Target, a DUF1735 domain-containing protein from a Saprospiraceae bacterium: MKQIHFLSGLVLLISITLSCSKDNDSSQACSNFPVLSQSITLNGTSTKLSIAQLILTSEAGEDEYNMSISTVSSDCNKQTTFSLNINLPSGTKLNGTYPITDFFLADFQEFSGNYLTQVISPTSQNIVELDSGTIKVVDKGSKLYNFDLSAVLAGTGERVTLKGDVQF

Starting minibinder: MLEININVYYGDRKLKVVSIDVDEREREKDGKKIYGYKMHIQFIDKNGFLQSIIVMLKRYEGKPIKLKIEIK

Co-folded model of the target and the binder:
């Protein structure tokens, strides 16, 4: 396959761009998710970022952050997403160590969130709340943040962690 | 009562939103009402798969919610 373009000067049109290394079914699964060049540590394992999305609303003297941070498994079949919310007084940097609190009870400078797992094949989804824990955030400027998240999942009590840089 | 309008896009393409489940609660703190909206949005992605996102919003007035969400 990768030699098609030099088999003969006769057929130079070549499918090399179809690019096969023959055999990475994992790389085809990745075609269903964005894969960013940056890695992050999810539950102790280095993993590629998939989605980094920030919705920032500024109104009435406060800034409301909604952040989605997704990773993709090495076989590209599973996406794990932290959906996070925090409200800050306007002009306050998102920088510090913040407790995780139930969304409906959270005050300024308290995070809330959900842990979402999506599998492509076979298709499934699971969503649980972050019940407790902390998130340390360092504002590195230009929408680059370092996260050190440690949380307990509602229901199971499982601990999950996310550690590393996220460029929004 | 509460109007919620959420659109999800992939580039210029508007994706089909299948459901919007809203958990709405209010509380009072320091004499102010705080409205919390936790929204689970399910949509069909560009490849035909059902996807979910969660958006959490706080408001101090019962205003309509309008969101434009961009998926890459």
């Amino acid at each position: 396959m990768k030699q098609i373009h030099f088999l003969s000067g006769l057929v130079l049109l070549i499918s090399i761009t179809l690019s096969c290394s023959k055999d990475n079914d994992s790389s085809q699964a990745c075609s269903n998710f964005p894969v960013l060049s940056q890695s992050i540590t999810l539950n102790g394992t280095s993993t590629k970022l998939s989605i980094a999305q920030l919705i920032l609303t500024s109104e009435a003297g406060e800034d409301e952050y909604n952040m989605s941070i997704s990773t993709v498994s090495s076989d590209c079949n599973k996406q794990t997403t932290f959906s996070l919310n925090i409200n800050l007084p306007s002009g306050t940097k998102l920088n510090g160590t913040y407790p995780i609190t139930d969304f409906f009870l959270a005050d300024f400078q308290e995070f809330s969130g959900n842990y979402l797992t999506q599998v492509i094949s076979p298709t499934s989804q699971n969503i649980v709340e972050l019940d407790s824990g902390t998130i340390k955030v360092v504002d590195k400027g230009s929408k680059l943040y370092n996260f050190d998240l440690s949380a307990v999942l509602a229901g199971t009590g499982e601990r999950v962690t996310l550690k590393g840089d996220v460029q929004f | 009562m509460l109007e919620i309008n959420i659109n999800v896009y992939y580039g210029d393409r508007k994706l089909k939103v299948v459901s919007i489940d809203v958990d709405e609660r209010e509380r009072e703190k320091d004499g102010k009402k705080i409205y919390g909206y936790k929204m689970h949005i399910q949509f069909i992605d560009k490849n035909g798969f059902l996807q979910s996102i969660i958006v959490m919003l706080k408001r101090y007035e019962g205003k309509p919610i309008k969101l434009k969400i961009e998926i890459k």

All structures and outcomes here were predicted by computer rather than measured, so real binding may differ.

## Candidate 1: K46E/M56V/E70Y

K46E/M56V/E70Y was expected to be a weaker binder than the starting design. Binder M56 had nestled among target S83, L84, N85, F103 and G113. The shorter valine kept the backbone hydrogen bonds to target N66 and N85 but rested against only N85 and F103. Y70 lost a backbone bond to target Q53, E46 lost a faint touch on target S31, and the binder moved. The reduced packing probably contributed.

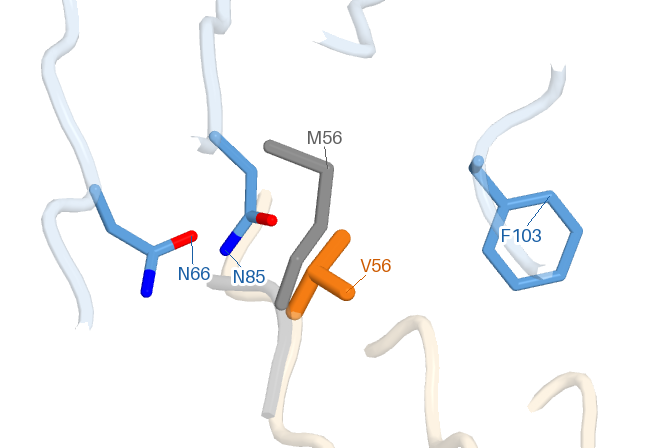
M56V near target N66, N85 and F103, with the old binder laid onto the new pose, the old side chain gray, the new one orange and target residues blue. Dashes in these pictures mark polar contacts in a single prediction; only those that persist from model to model count as bonds in the text.

## Candidate 2: L57N/E70V/K72Q

With L57N/E70V/K72Q, the design was expected to bind about as well as the start, which remained the running best. Binder positions 57 and 72 only grazed the target before and after. V70 preserved the bond to target Q53, which uses the backbone and so apparently did not require glutamate.

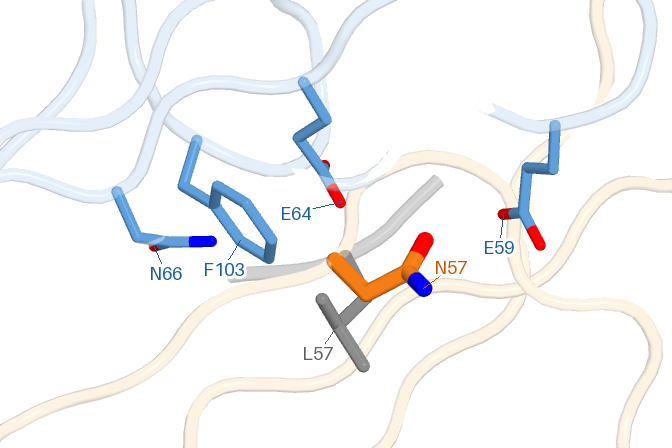
L57N beside target E59, E64, N66 and F103.

## Candidate 3: R25L/N47K/R59V

A weaker binder was expected from R25L/N47K/R59V. Leucine at binder position 25 still lay against target F104, but valine could not replace R59's salt bridge to target E64, and K47 lost a slight contact with target N32. The binder repositioned, and its R27 no longer paired with target D107. Losing these charge pairs may explain the result.

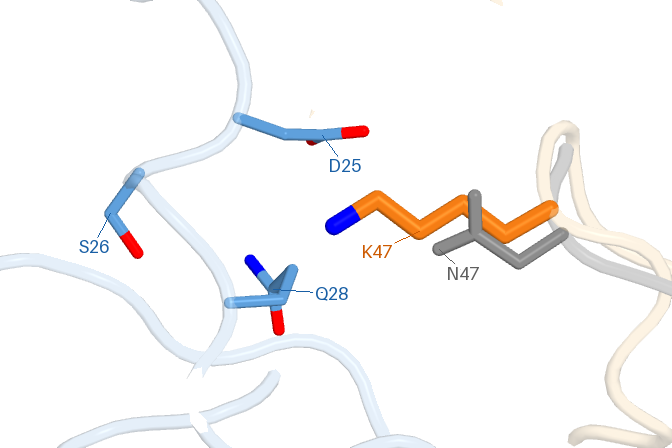
N47K near target D25, S26 and Q28, with the old binder superimposed on the new pose.

## Candidate 4: Q51L/M56T

Q51L/M56T was expected to bind more weakly than the start. Threonine added side-chain hydrogen bonds to target N66 and N85, but of methionine's packing partners it retained only target F103. L51 gave up glutamine's light contacts, and the binder settled differently. The new polar bonds seemingly could not make up for the lost packing.

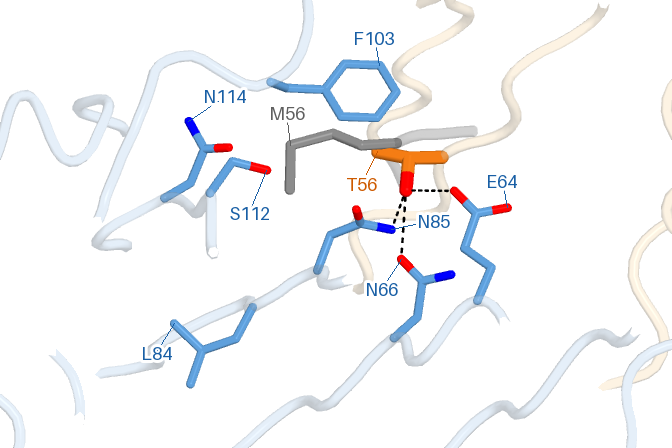
M56T among target N66, L84, N85 and F103.

## Candidate 5: H40Q/I71F

H40Q/I71F was expected to be a stronger binder and became the running best. Q40 stayed against target I127, as histidine had, and its amide added a hydrogen bond to target Q125. Binder I71 had made no lasting contact, whereas the larger phenylalanine reached the nonpolar target I51. Either gain could have mattered.

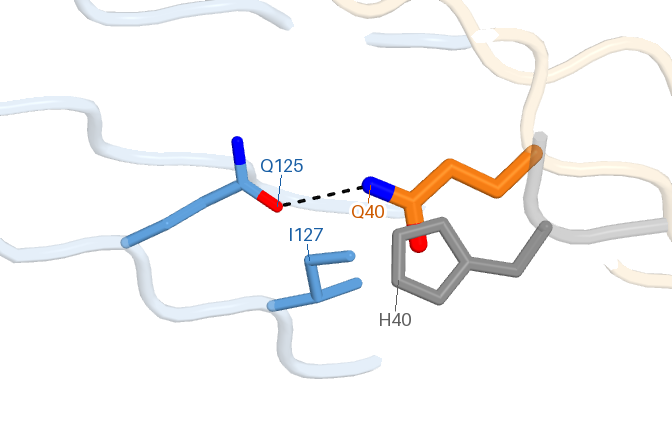
H40Q with target Q125 and I127.

## Candidate 6: K38Q/I69F

Adding K38Q/I69F was expected to give a much weaker binder than the running best. Binder K38 had lain along target F103 and F104 and formed a salt bridge with target E129; neutral glutamine kept only F103. F69 met target Q53 and I55 just as isoleucine had, but the binder shifted. The lost charge, the bulkier ring or both could have been responsible.

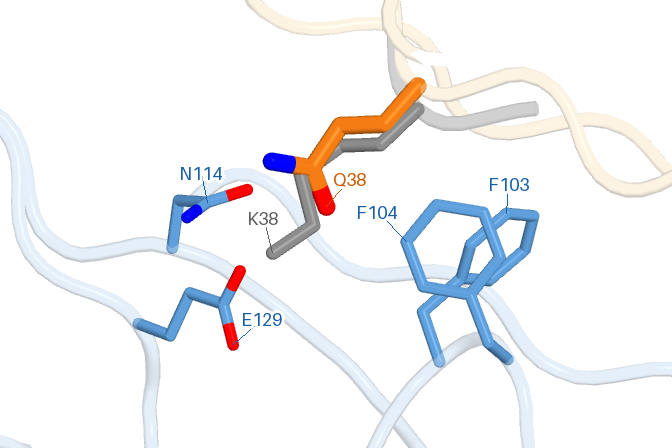
K38Q near target F103, F104, N114 and E129.

## Candidate 7: I54S/M56N

For I54S/M56N, the expectation was a weaker binder. Serine traded isoleucine's packing against target S83, N114 and I127 for a hydrogen bond to N114. N56 held the backbone bonds, but its side chain leaned only on target F103, and the binder moved. Although many of these target residues are polar, the surface seemed to favor being covered by larger nonpolar side chains.

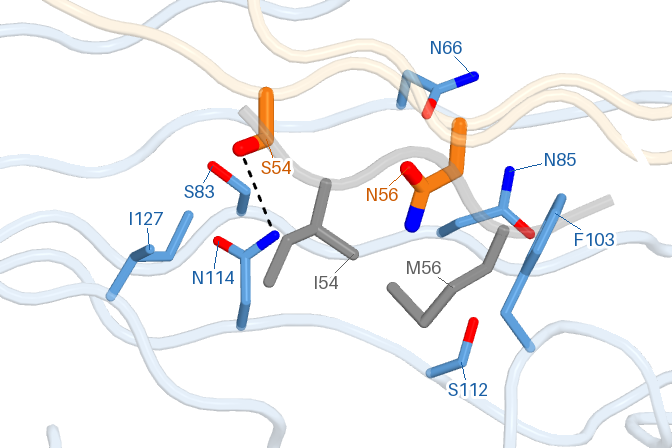
I54S/M56N with target N66, S83, N85, F103, N114 and I127.

## Candidate 8: M56L/Y60H

M56L/Y60H was expected to be a weaker binder. H60 reproduced tyrosine's hydrogen bond and packing with target E62. Leucine, though nonpolar and close to methionine in size, lost target S83, L84 and G113, and the displaced binder dropped backbone bonds to target Q53 and Q118. This suggested that methionine's flexible, unbranched shape mattered.

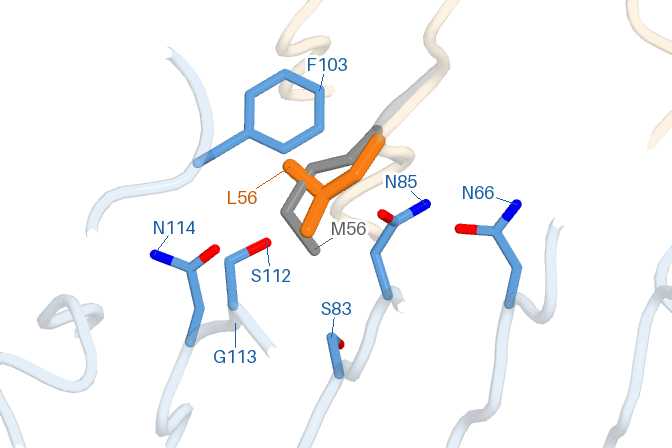
M56L near target S83, N85, F103 and G113, with the old binder laid onto the new pose.

## Candidate 9: L15A/L57M

A stronger binder was expected from L15A/L57M, and both mutations entered the running best. Binder loop position 15 had no persistent contact with either side chain. L57 had rested against target E64, while methionine only brushed target E64 and F103, and binder R59 lost its salt bridge to E64. The contacts did not explain the improvement.

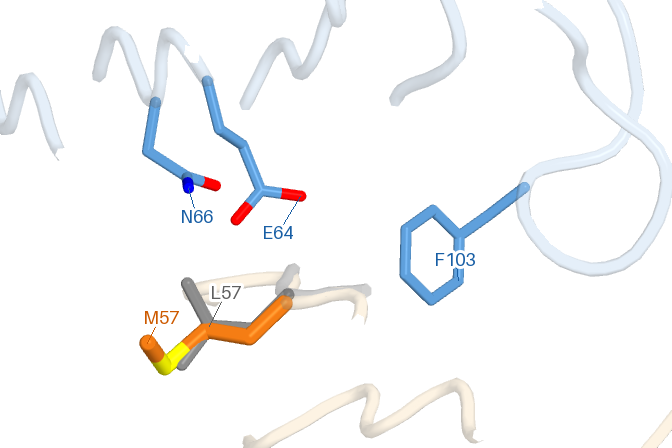
L57M beside target E64, N66 and F103.

## Candidate 10: K29R/I54Y

With K29R/I54Y, the design was expected to be a far weaker binder. R29 paired with target E62 in place of D107. Y54 kept isoleucine's partners and added packing and a backbone bond with target S83, but binder D23 came away from target F104, and binder Q40 from target I127. The rerouted charge or crowding by the ring may have outweighed the local gains.

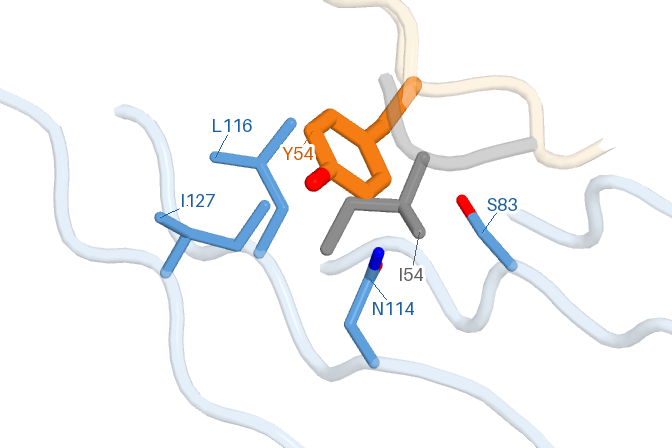
I54Y among target S83, N114, L116 and I127.

## Candidate 11: M56P/K58M

M56P/K58M was expected to be a much weaker binder, and it could not be placed reliably on the target. Binder M56 and K58 had made backbone bonds to target N66, N85 and E64, and the lysine had also bonded to the backbone of target F103 and A106. Proline lacks a backbone NH and distorts strands, while methionine lacks lysine's amino group, so either could have undone this network.

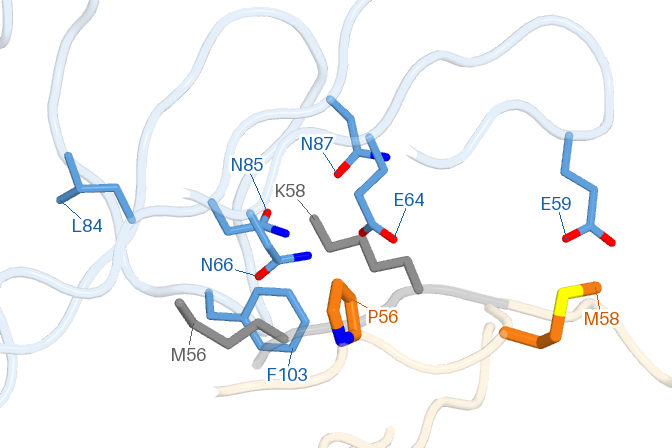
M56P/K58M laid onto the earlier design's pose, near target E64, N66, N85 and F103.

## Candidate 12: I53F/F71Y

Far weaker binding was expected of I53F/F71Y. Binder I53 had only skimmed target S68, whereas phenylalanine pressed against target Q53 and S68, and Y71 sat more firmly on target I51. However, the binder moved and lost hydrogen bonds from its Q40 to target Q125 and its Q51 to target Q79. The extra bulk may have pushed it out of position.

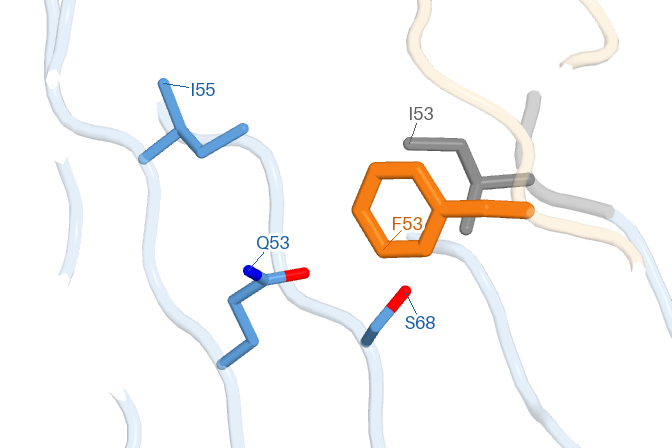
I53F with target Q53, I55 and S68.

## Candidate 13: R27L/F49L/Q51K

R27L/F49L/Q51K was expected to be a much weaker binder. Binder R27 had hydrogen-bonded to the backbone of target F104 and A106; leucine, with no side-chain donor, merely lay against F104. L49 still met target N32, while K51 exchanged a bond to target Q79 for one to the N32 backbone, plus contact with target F33 and Q118. The binder shifted, plausibly because its original hydrogen bonds had helped position it.

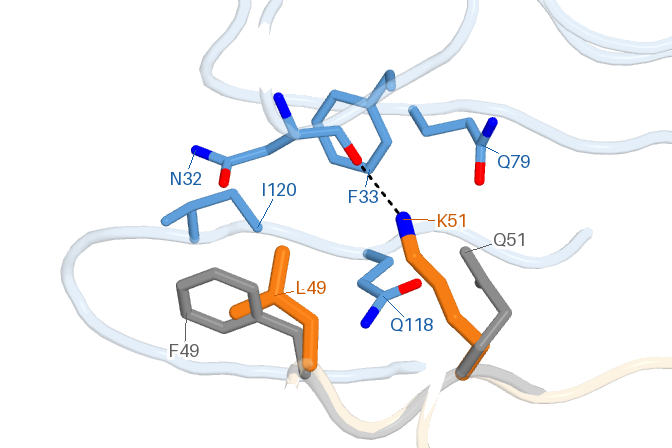
F49L/Q51K near target N32, F33, Q79 and Q118, with the old binder superimposed on the new pose.

## Candidate 14: V8I/M57L

The expectation for V8I/M57L was a weaker binder. I8 came just within reach of target Q53, and position 57 remained at the fringe of the interface. The binder changed position and its Q51 lost the bond to target Q79, but the mutated residues' own contacts offered no clear cause.

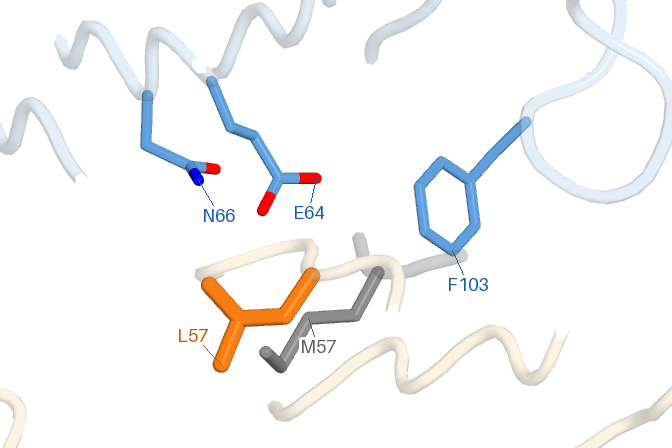
M57L beside target E64, N66 and F103.

## Candidate 15: K38Q/M57L/G62N

K38Q/M57L/G62N was expected to be a stronger binder, and all three mutations were carried forward. Q38 gave up lysine's contacts with target F103, F104 and E129 for a hydrogen bond to target N114, absent in candidate 6. Position 57 still touched only lightly, and position 62 had no stable contact. Binder M56 regained target S83 and G113. K38Q and M57L had each appeared in a candidate predicted to be weaker, so their effects may have depended on the accompanying mutations.

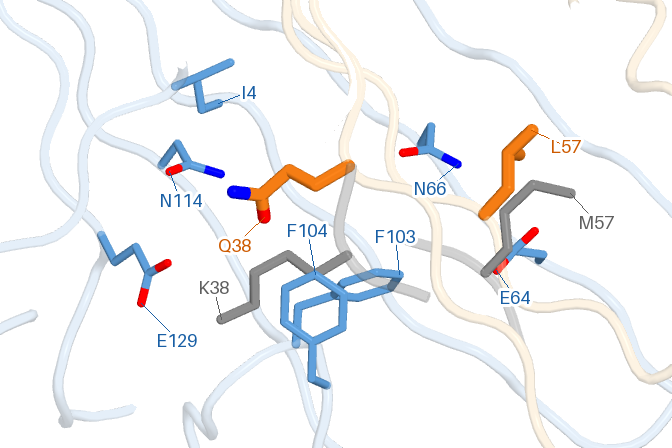
K38Q/M57L with target E64, N66, F103, F104, N114 and E129.

## Candidate 16: K29Q/F49K/I54L

Against the new running best, K29Q/F49K/I54L was expected to be a far weaker binder. Neutral Q29 lost the salt bridge to target D107. Binder F49 had covered target N32, F33 and P34, whereas lysine hardly reached that loop. L54 lost target I127 while gaining packing with S83, and the binder moved. Any of these losses could have contributed.

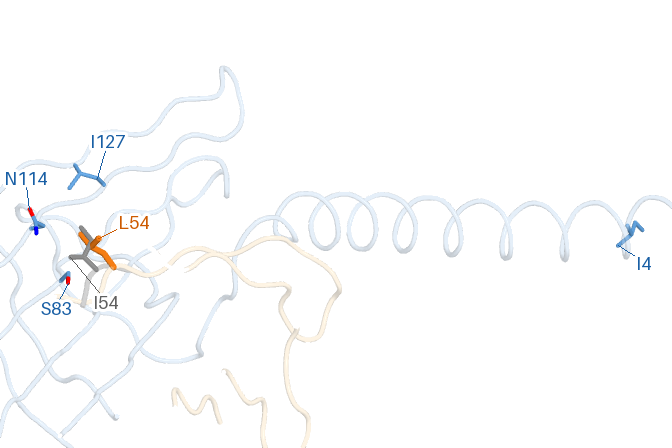
I54L near target S83, N114 and I127.

## Candidate 17: R59K/I69Y

A much weaker binder was expected from R59K/I69Y, for which no dependable bound arrangement emerged. Binder R59 had formed salt bridges with target E59 and E64, and I69 had sat against target Q53 and I55. Lysine may span two acids less well than arginine's broad head, or tyrosine may have been too large.

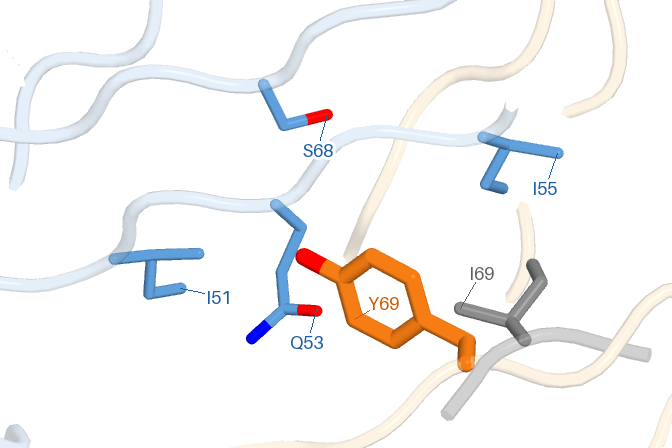
I69Y with target I51, Q53, I55 and S68.

## The final design

Candidate 15 was the overall best and was expected to be a much stronger binder than the start. It carried L15A/K38Q/H40Q/G62N/I71F, with position 57 back at leucine.

Final sequence: MLEININVYYGDRKAKVVSIDVDEREREKDGKKIYGYQMQIQFIDKNGFLQSIIVMLKRYENKPIKLKIEFK

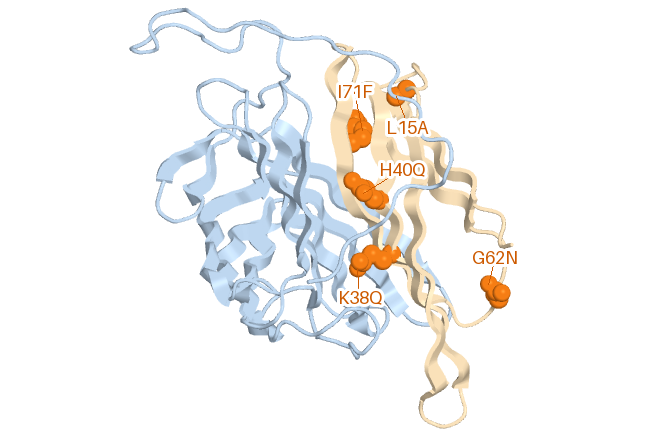
The final complex, with the target pale blue, the binder pale orange and side chains that differ from the start as orange spheres.

## What the target wants from a binder

The predictions favored an interface built on the binder's fourth strand, with backbone bonds from positions 54, 56 and 58 to target S83, N66, N85 and E64. The preferred side chains were isoleucine at 54, flexible methionine at 56 and lysine at 58. Every candidate that replaced one of them fared worse, although no mutation was tested alone.

Around this core, the predictions favored positive binder residues facing target acids: R27 and K29 at D107, and R59 at E59 and E64. Binder glutamines at 38, 40 and 51 supplied hydrogen bonds to target N114, Q125 and Q79, respectively. Phenylalanine suited binder position 49, over target N32 to P34, and position 71, beside target Q53.

The predictions argued against short, branched or proline residues at binder position 56, serine, leucine or tyrosine at 54, aromatic rings at 53 or 69, and removing the charges at 27, 29 or 59. Added local contact often came with a poorer prediction when the binder moved and established contacts elsewhere were lost.